The target is cytokinin riboside 5'-monophosphate phosphoribohydrolase from Erysipelotrichaceae.

Target sequence: MRQIGVAVYGGASNDVASSYLQAARKIGSGLAERGWRLVNGAGDTGMMGAATCGAHELGGDTVGIAPFFFRQPGVLYDNGNDTIYTRTMRERKAFMESLSNAFITTPGGIGTLEEFYEILTLKQLGQLDAPLVLLNLNGYYDLLLKAMDKMTEEGFIHESTLDLFQVCNTVEEIFAYLDKELASLTRS

Starting minibinder sequence: SIYTEEEYIEFVRSQAKRLKKIMSKDPSDKTKKIIKSLARYALKIAKELGMKKEIEKLEEIIRQ

Backbone model:
């Protein structure tokens, strides 16, 4: 039976309100409760680190994907059991995507948005058929969503693009949505 | 290369172990192709370093 994987994107900074890190931790534990593998970019801080901690607290499976050349020379992680190294950033993105049946974008910065728009673009092109979630915790993405409305108003994207992802305001909403969307994978 | 022999040894060991674990979970064909590509790169290094145990693991992964 194939294991369900869920990618979690998010910011790397610990210098954010505790409510963000707490939500990430709840995402991690929620994945572990369901036996779903957490897939992330191998960060040990911020949203990705908190989600990993939440999953591990319940014995959940996690996998981190990082390019080998991002490691500092002379520093090897002795827990490579949780991290798989790729030769390039392209391989990292491809592997994370291939392992994942759903994608959760949590609050983050430029790199998080780059990841969100990549998976959104893949879905728009029919190259990805998976639920995409945008966690709008504390209204963090309100202005981004308004910017995307402007893109549709000006004709640079179709209105249907906004139907390709689900905006959730809470972690409970994420799992209510994903439990429904992934139900066919859990009935096997 | 900018990494030590010991660093490459740990890279090969971790890749063989983790890729085998994911392969055992019945991955999709797309994931299998990527796992095999990653395993081939690690295998090249394992052969240069004479790591017999890891060579066997990586070759098994590639054959699946």
């Amino acid at each position: 039976m194939r294991q369900i994987g869920v990618a979690v994107y998010g910011g790397a900074s610990n210098d954010v309100a505790s409510s963000y890190l707490q939500a990430a931790r709840k995402i991690g534990s929620g994945l572990a409760e369901r036996g779903w593998r957490l897939v992330n970019g191998a960060g040990d801080t911020g949203m990705m680190g908190a989600a990993t901690c939440g999953a591990h607290e319940l014995g959940g499976d996690t996998v981190g994907i990082a390019p080998f050349f991002f490691r500092q020379p002379g520093v090897l992680y002795d827990n490579g059991n949780d991290t798989i190294y790729t030769r390039t950033m392209r391989e990292r993105k491809a592997f994370m995507e291939s392992l994942s049946n759903a994608f959760i974008t949590t609050p983050g910065g430029i790199g998080t948005l780059e990841e969100f728009y990549e998976i959104l673009t893949l879905k728009q092109l029919g190259q990805l058929d998976a639920p995409l979630v945008l966690l709008n915790l504390n209204g963090y993405y309100d202005l981004l969503l308004k910017a995307m409305d402007k893109m549709t108003e000006e004709g640079f994207i179709h209105e249907s693009t906004l139907d390709l992802f689900q905006v959730c305001n809470t972690v409970e909403e994420i799992f209510a949505y994903l439990d429904k969307e992934l139900a066919s994978l859990t009935r096997s | 290369s900018i990494y030590t022999e010991e660093e490459y040894i740990e890279f090969v060991r971790s890749q063989a172990k983790r890729l085998k674990k994911i392969m055992s979970k019945d991955p999709s064909d797309k994931t299998k192709k990527i796992i095999k590509s990653l395993a081939r790169y690690a295998l090249k290094i394992a052969k240069e370093l004479g790591m017999k145990k890891e060579i066997e693991k990586l070759e098994e992964i590639i054959r699946q």

Every structure and binding outcome here is a computational prediction, not a measurement.

Problem: Does binding survive the replacement P27K in the starting binder intact?

Solution: No, it is predicted to weaken, so the starting design remains the incumbent, the best so far. Binder P27 lies in a loop and only grazes target R2, while the lysine variant cannot be placed reliably on the target. Proline restricts the backbone, so its value may lie in shaping the loop.

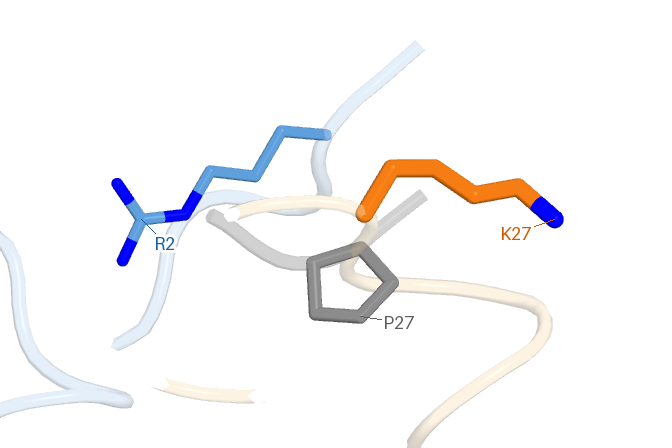
P27K beside target R2, with the old side chain gray, the new one orange and the target blue. These views use one predicted model apiece and draw its polar contacts as dashes; some don't hold up in repeat predictions, and the text doesn't count them.

Problem: Is the E6G variant going to bind the target worse?

Solution: No, it is expected to bind about equally, and the incumbent stays. Binder E6, in helix 1, just brushes target L76, and glycine makes no lasting contact. This side chain appears to contribute little.

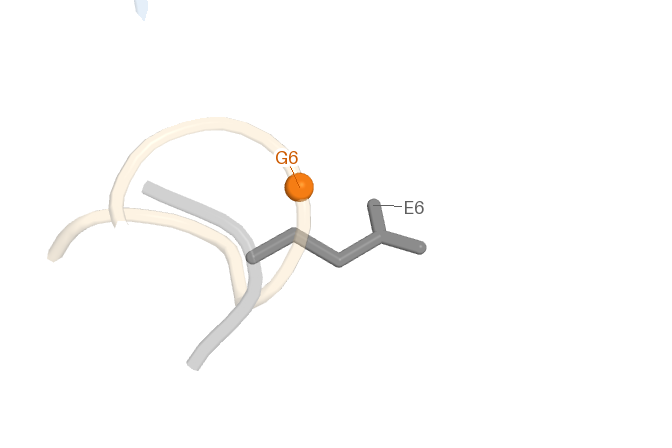
E6G, with no target residue near enough to be drawn.

Problem: What does D26Y/S28G do to the binder's affinity for the target?

Solution: Nothing meaningful; predicted affinity holds steady, and neither replacement is kept. In the binder's loop, D26 rests against target R2 and makes a backbone hydrogen bond to it. Tyrosine instead lies against target R37, V63, D82 and L99 and hydrogen-bonds to D82. Binder position 28 stays marginal.

The binder also shifts. Its E10 gains contact with target F68 and a salt bridge to R71, and its F11 trades target Y85 for F69, while its Y8 and Q15 lose their packing against target F68 and Y85, respectively. Gains and losses may cancel.

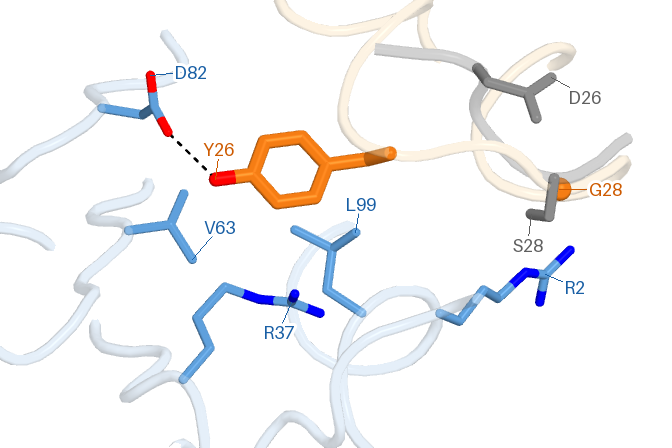
D26Y/S28G near target R2, R37, V63, D82 and L99, with the old binder laid onto the new pose.

Problem: If we introduced I22Q, should we expect the binder to improve?

Solution: No, expect no meaningful change, so the incumbent stands. In binder helix 1, I22 sits against target I84. Glutamine exchanges that nonpolar contact for a hydrogen bond to target R37, and binder K25 gains one to target Q3. The polar contacts plausibly offset the lost packing.

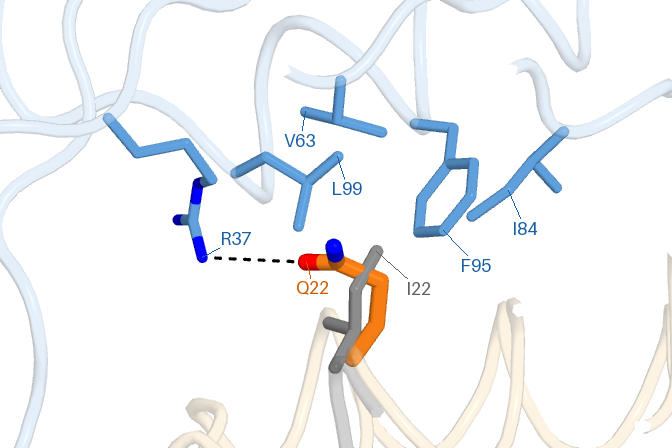
I22Q among target R37, V63, I84, F95 and L99.

Problem: Does Y41V improve complementarity at the interface with the target?

Solution: No, predicted binding worsens, and tyrosine is retained. Binder Y41, in helix 2, leans on target R87, whereas the valine variant has no dependable binding position. An aromatic ring offers arginine a broad surface that a short, branched side chain probably cannot supply.

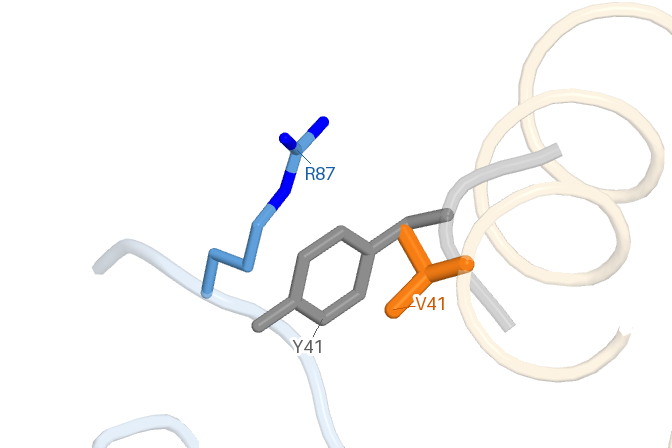
Y41V beside target R87.

Problem: Would L38E make the binder better?

Solution: Probably not; it looks far worse in the prediction and is dropped. Binder L38, in helix 2, nestles against target T86 and F95. With glutamate, no trustworthy model of the complex emerges. A likely cause is the cost of stripping water from a charged group to bury it beside a phenyl ring.

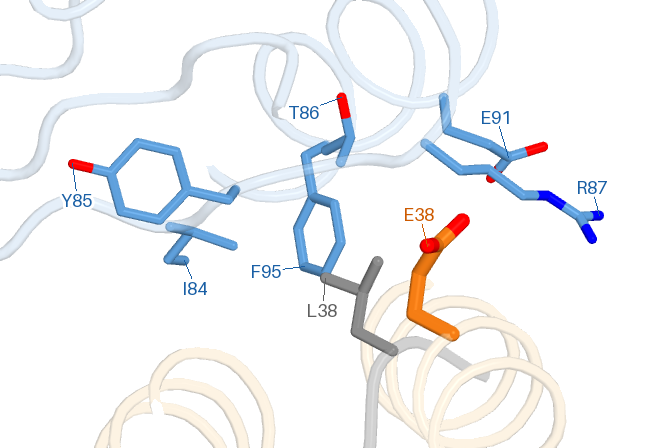
L38E among target I84, Y85, T86, R87, E91 and F95.

Problem: Does binding survive E10Q/I22W intact?

Solution: No, it is predicted to weaken, and the incumbent holds. In binder helix 1, E10 touches target L76 and I22 touches target I84, but the variant's placement is too uncertain to assign contacts. Tryptophan may be too bulky here, though this trial cannot separate that from removing the charge of E10.

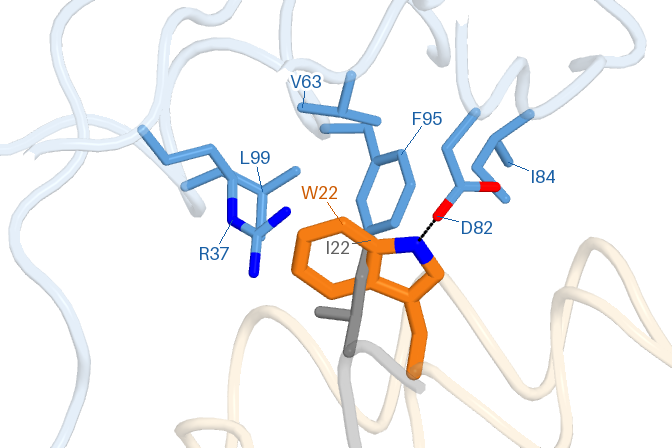
I22W among target R37, V63, D82, I84, F95 and L99.

Problem: Is the T31A variant going to bind the target worse?

Solution: No, it is predicted to bind far better, and it becomes the incumbent. Binder T31, in helix 2, hydrogen-bonds to the backbone and side chain of target S98, whereas alanine simply rests against that residue. Hydrogen bonds at an interface replace bonds to water and need not bring a net gain. The smaller alanine may fit more comfortably, and it also favors a helix more than threonine does.

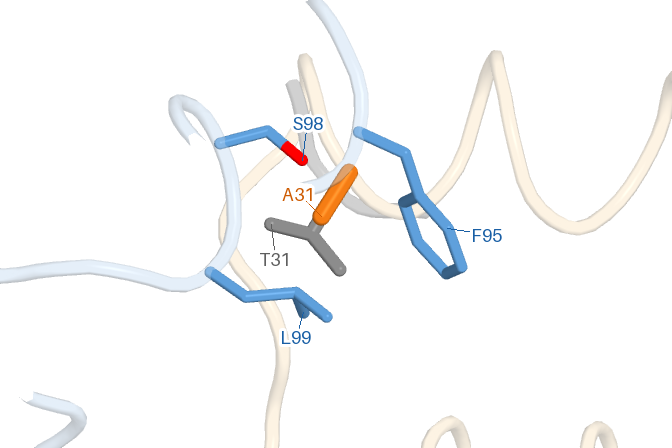
T31A near target F95, S98 and L99.

Problem: What does R18G/I22V do to the binder's affinity for the target?

Solution: It raises predicted affinity, and both replacements join T31A in the incumbent. In binder helix 1, R18 stretches across target N81 through I84 and hydrogen-bonds to the backbone of N81 and T83; glycine only skims I84. Binder I22 meets target V63 and I84, and valine keeps the I84 contact.

Binder S14 and K21 gain hydrogen bonds to the backbone of target T83 and T62, respectively. Binder Y3 reaches target F69, while binder E7 loses its bond to the backbone of target V75. Smaller side chains may let the helix settle against the target's strands, but neither replacement can be credited alone.

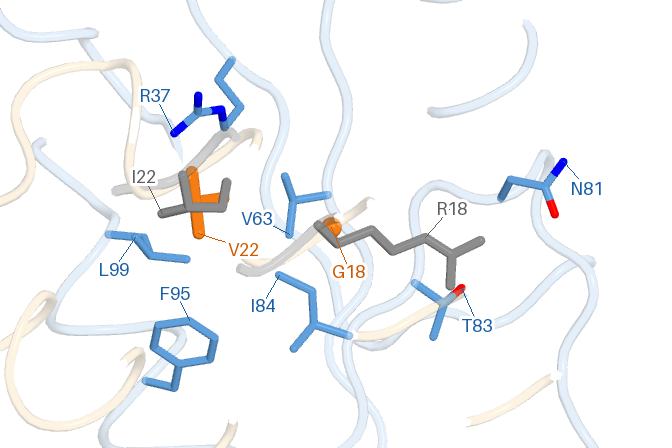
R18G/I22V near target R37, V63, N81, T83, I84, F95 and L99.

Problem: If we introduced I2L/I34N, should we expect the binder to improve?

Solution: No, expect a large decline; the pair is discarded. Binder I2, in a loop, has only a glancing contact with target P73, which leucine loses. Binder I34, in helix 2, covers target A94 and F95. Asparagine keeps F95, loses A94 and hydrogen-bonds to target S98. Putting a polar amide on this nonpolar patch is the likelier cause, although the trial does not isolate it.

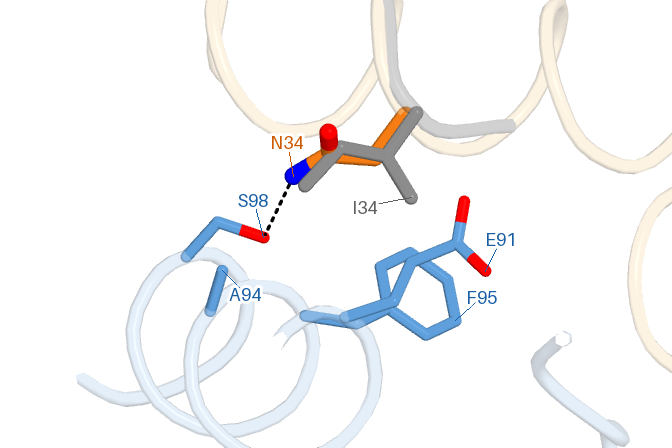
I34N near target E91, A94, F95 and S98.

Problem: Does A31T improve complementarity at the interface with the target?

Solution: No, predicted binding worsens sharply, so alanine stays. Returning threonine to binder helix 2 restores the hydrogen bonds to target S98, but binder K30 loses its contact with that serine. The preference for alanine thus holds with or without R18G/I22V, suggesting that fit matters more here than hydrogen bonding.

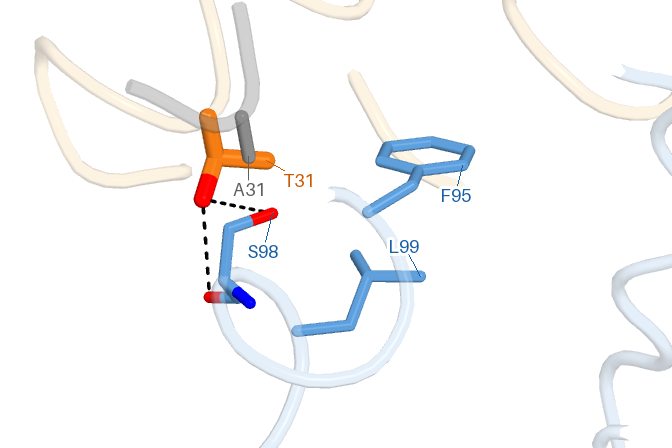
A31T near target F95, S98 and L99.

Problem: Would Q15N make the binder better?

Solution: Probably, yes; predicted binding improves, and the incumbent takes on Q15N. At this site in binder helix 1, either amide lies against target Y85 and hydrogen-bonds to its backbone. Elsewhere, binder Y3 gains a hydrogen bond to the backbone of target F69, binder E10 gains packing and a salt bridge with target R71, and binder Y8 leaves target F68. The shorter side chain may hold the same anchor while seating the helix better.

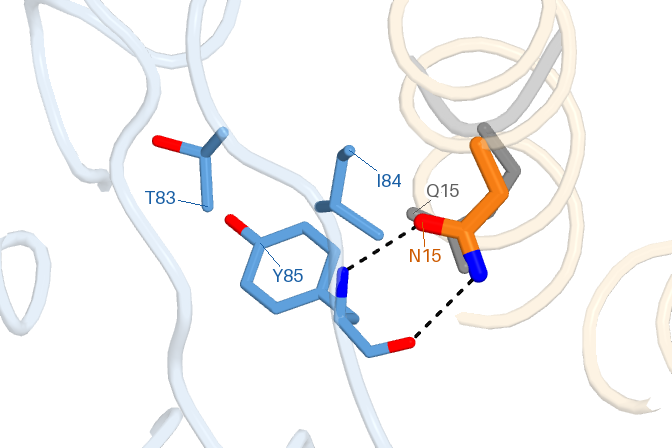
Q15N beside target T83, I84 and Y85.

Problem: Does binding survive K17L intact?

Solution: Yes, predicted binding is intact but no better, so the incumbent is unchanged. Binder K17, in helix 1, lies along target N81, which leucine hardly reaches. Binder E10 also loses its salt bridge to target R71 and its hydrogen bond to target Y85, suggesting that these contacts are dispensable.

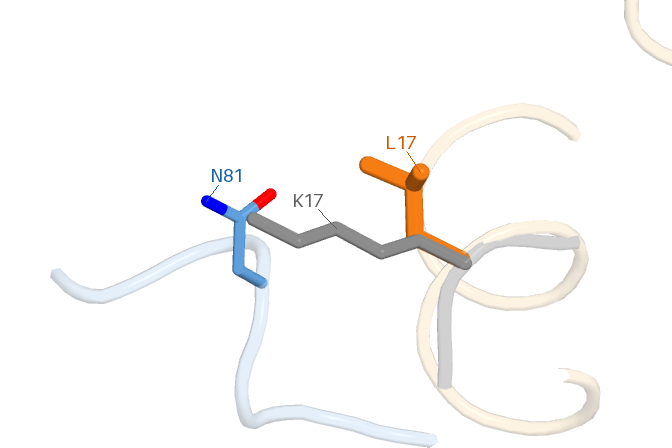
K17L beside target N81.

Problem: Is the Y3R variant going to bind the target worse?

Solution: No, modelled binding is about equal, and the incumbent keeps tyrosine. In the binder's opening loop, either residue contacts target F68 and hydrogen-bonds to the backbone of F69. Arginine adds packing against F69 but brings positive charge near target R71, which parts from binder E10. Binder Y8 and N15 gain contact with target F68 and I84, respectively, so extra packing may balance poorer electrostatics.

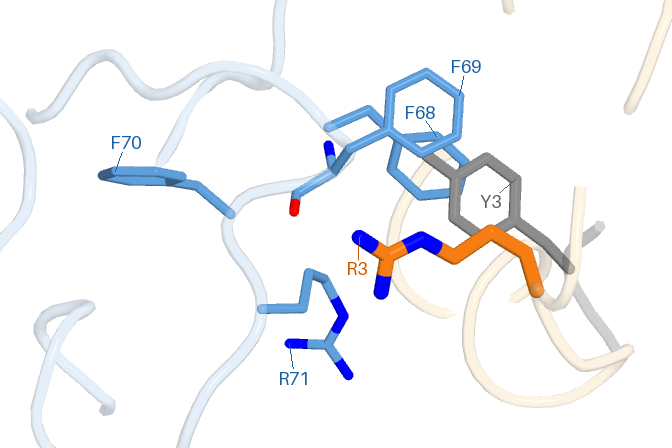
Y3R near target F68, F69, F70 and R71.

Problem: What does D26G do to the binder's affinity for the target?

Solution: Nothing meaningful; computed affinity holds steady, and the replacement is not adopted. The binder's loop residue D26 engages target R2 through packing, a backbone hydrogen bond and a salt bridge, while glycine scarcely meets it. Since tyrosine was also tolerated here, alongside S28G, the link to R2 seems to matter little.

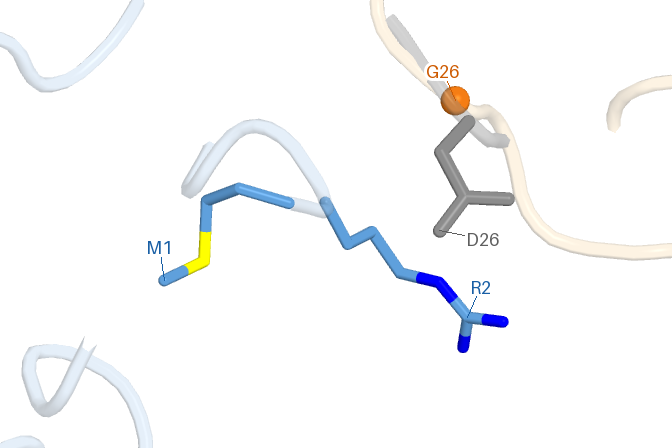
D26G beside target M1 and R2.

Problem: If we introduced Y3V/G18I, should we expect the binder to improve?

Solution: No, expect a decline, and the incumbent remains. In the binder's opening loop, valine touches target F68 and F69 but lacks the hydrogen bond that Y3 makes to the F69 backbone. In helix 1, isoleucine presses on target D82, T83 and I84, where glycine left room. Binder E10 loses its contacts with target R71 and Y85, though similar losses were tolerated before. Bulk at position 18, the missing bond at position 3, or both could be responsible.

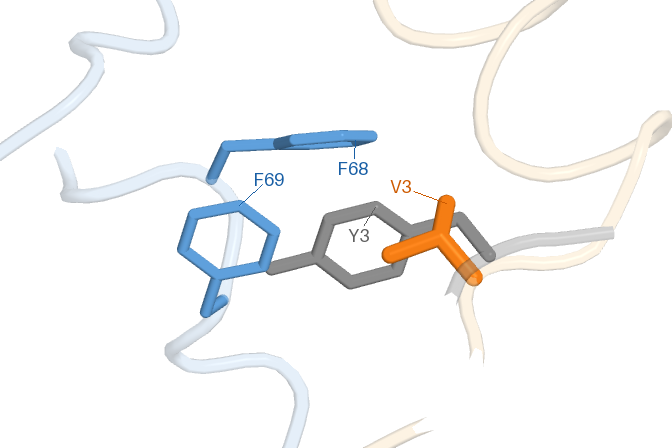
Y3V beside target F68 and F69.

The best design overall carries Q15N/R18G/I22V/T31A. It is predicted to bind far better than the starting design, and its interface is modelled with confidence.

Final sequence: SIYTEEEYIEFVRSNAKGLKKVMSKDPSDKAKKIIKSLARYALKIAKELGMKKEIEKLEEIIRQ

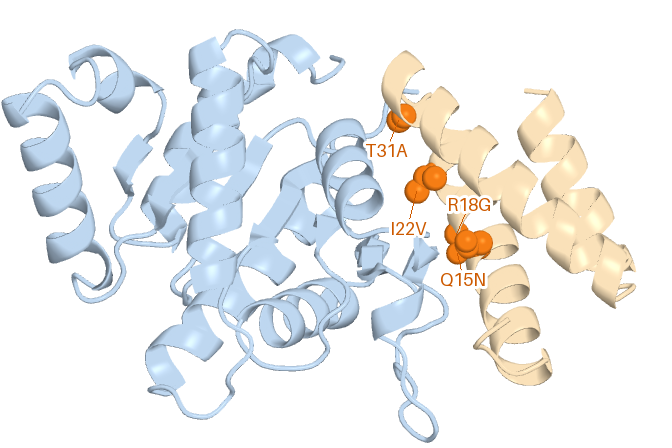
The whole final complex, with the target pale blue, the binder pale orange and the side chains that differ from the start as orange spheres.

In binder helix 2, the predictions favor a nonpolar face against the target helix bearing A94, F95 and S98. That means a small alanine at 31 and hydrophobic side chains at 34 and 38, with tyrosine at 41 to meet target R87. In helix 1, they favor asparagine at 15, bonded to the backbone of target Y85, and the combination of glycine at 18 and valine at 22 over target I84. Binder F11, L19 and I35 add hydrophobic contacts but were never varied.

Binder positions 6, 17, 26 and 28 tolerate the replacements tried, and position 3 accepts arginine, which preserves the bond to the target's backbone. Proline is preferred to lysine at 27. The predictions argue against threonine at 31, negative charge at 38 and valine at 41. Less certainly, because they come from paired replacements, they also disfavor asparagine at 34, valine at 3 and bulk at 18 or 22. Overall, they favor a close fit on this target over simply adding contacts.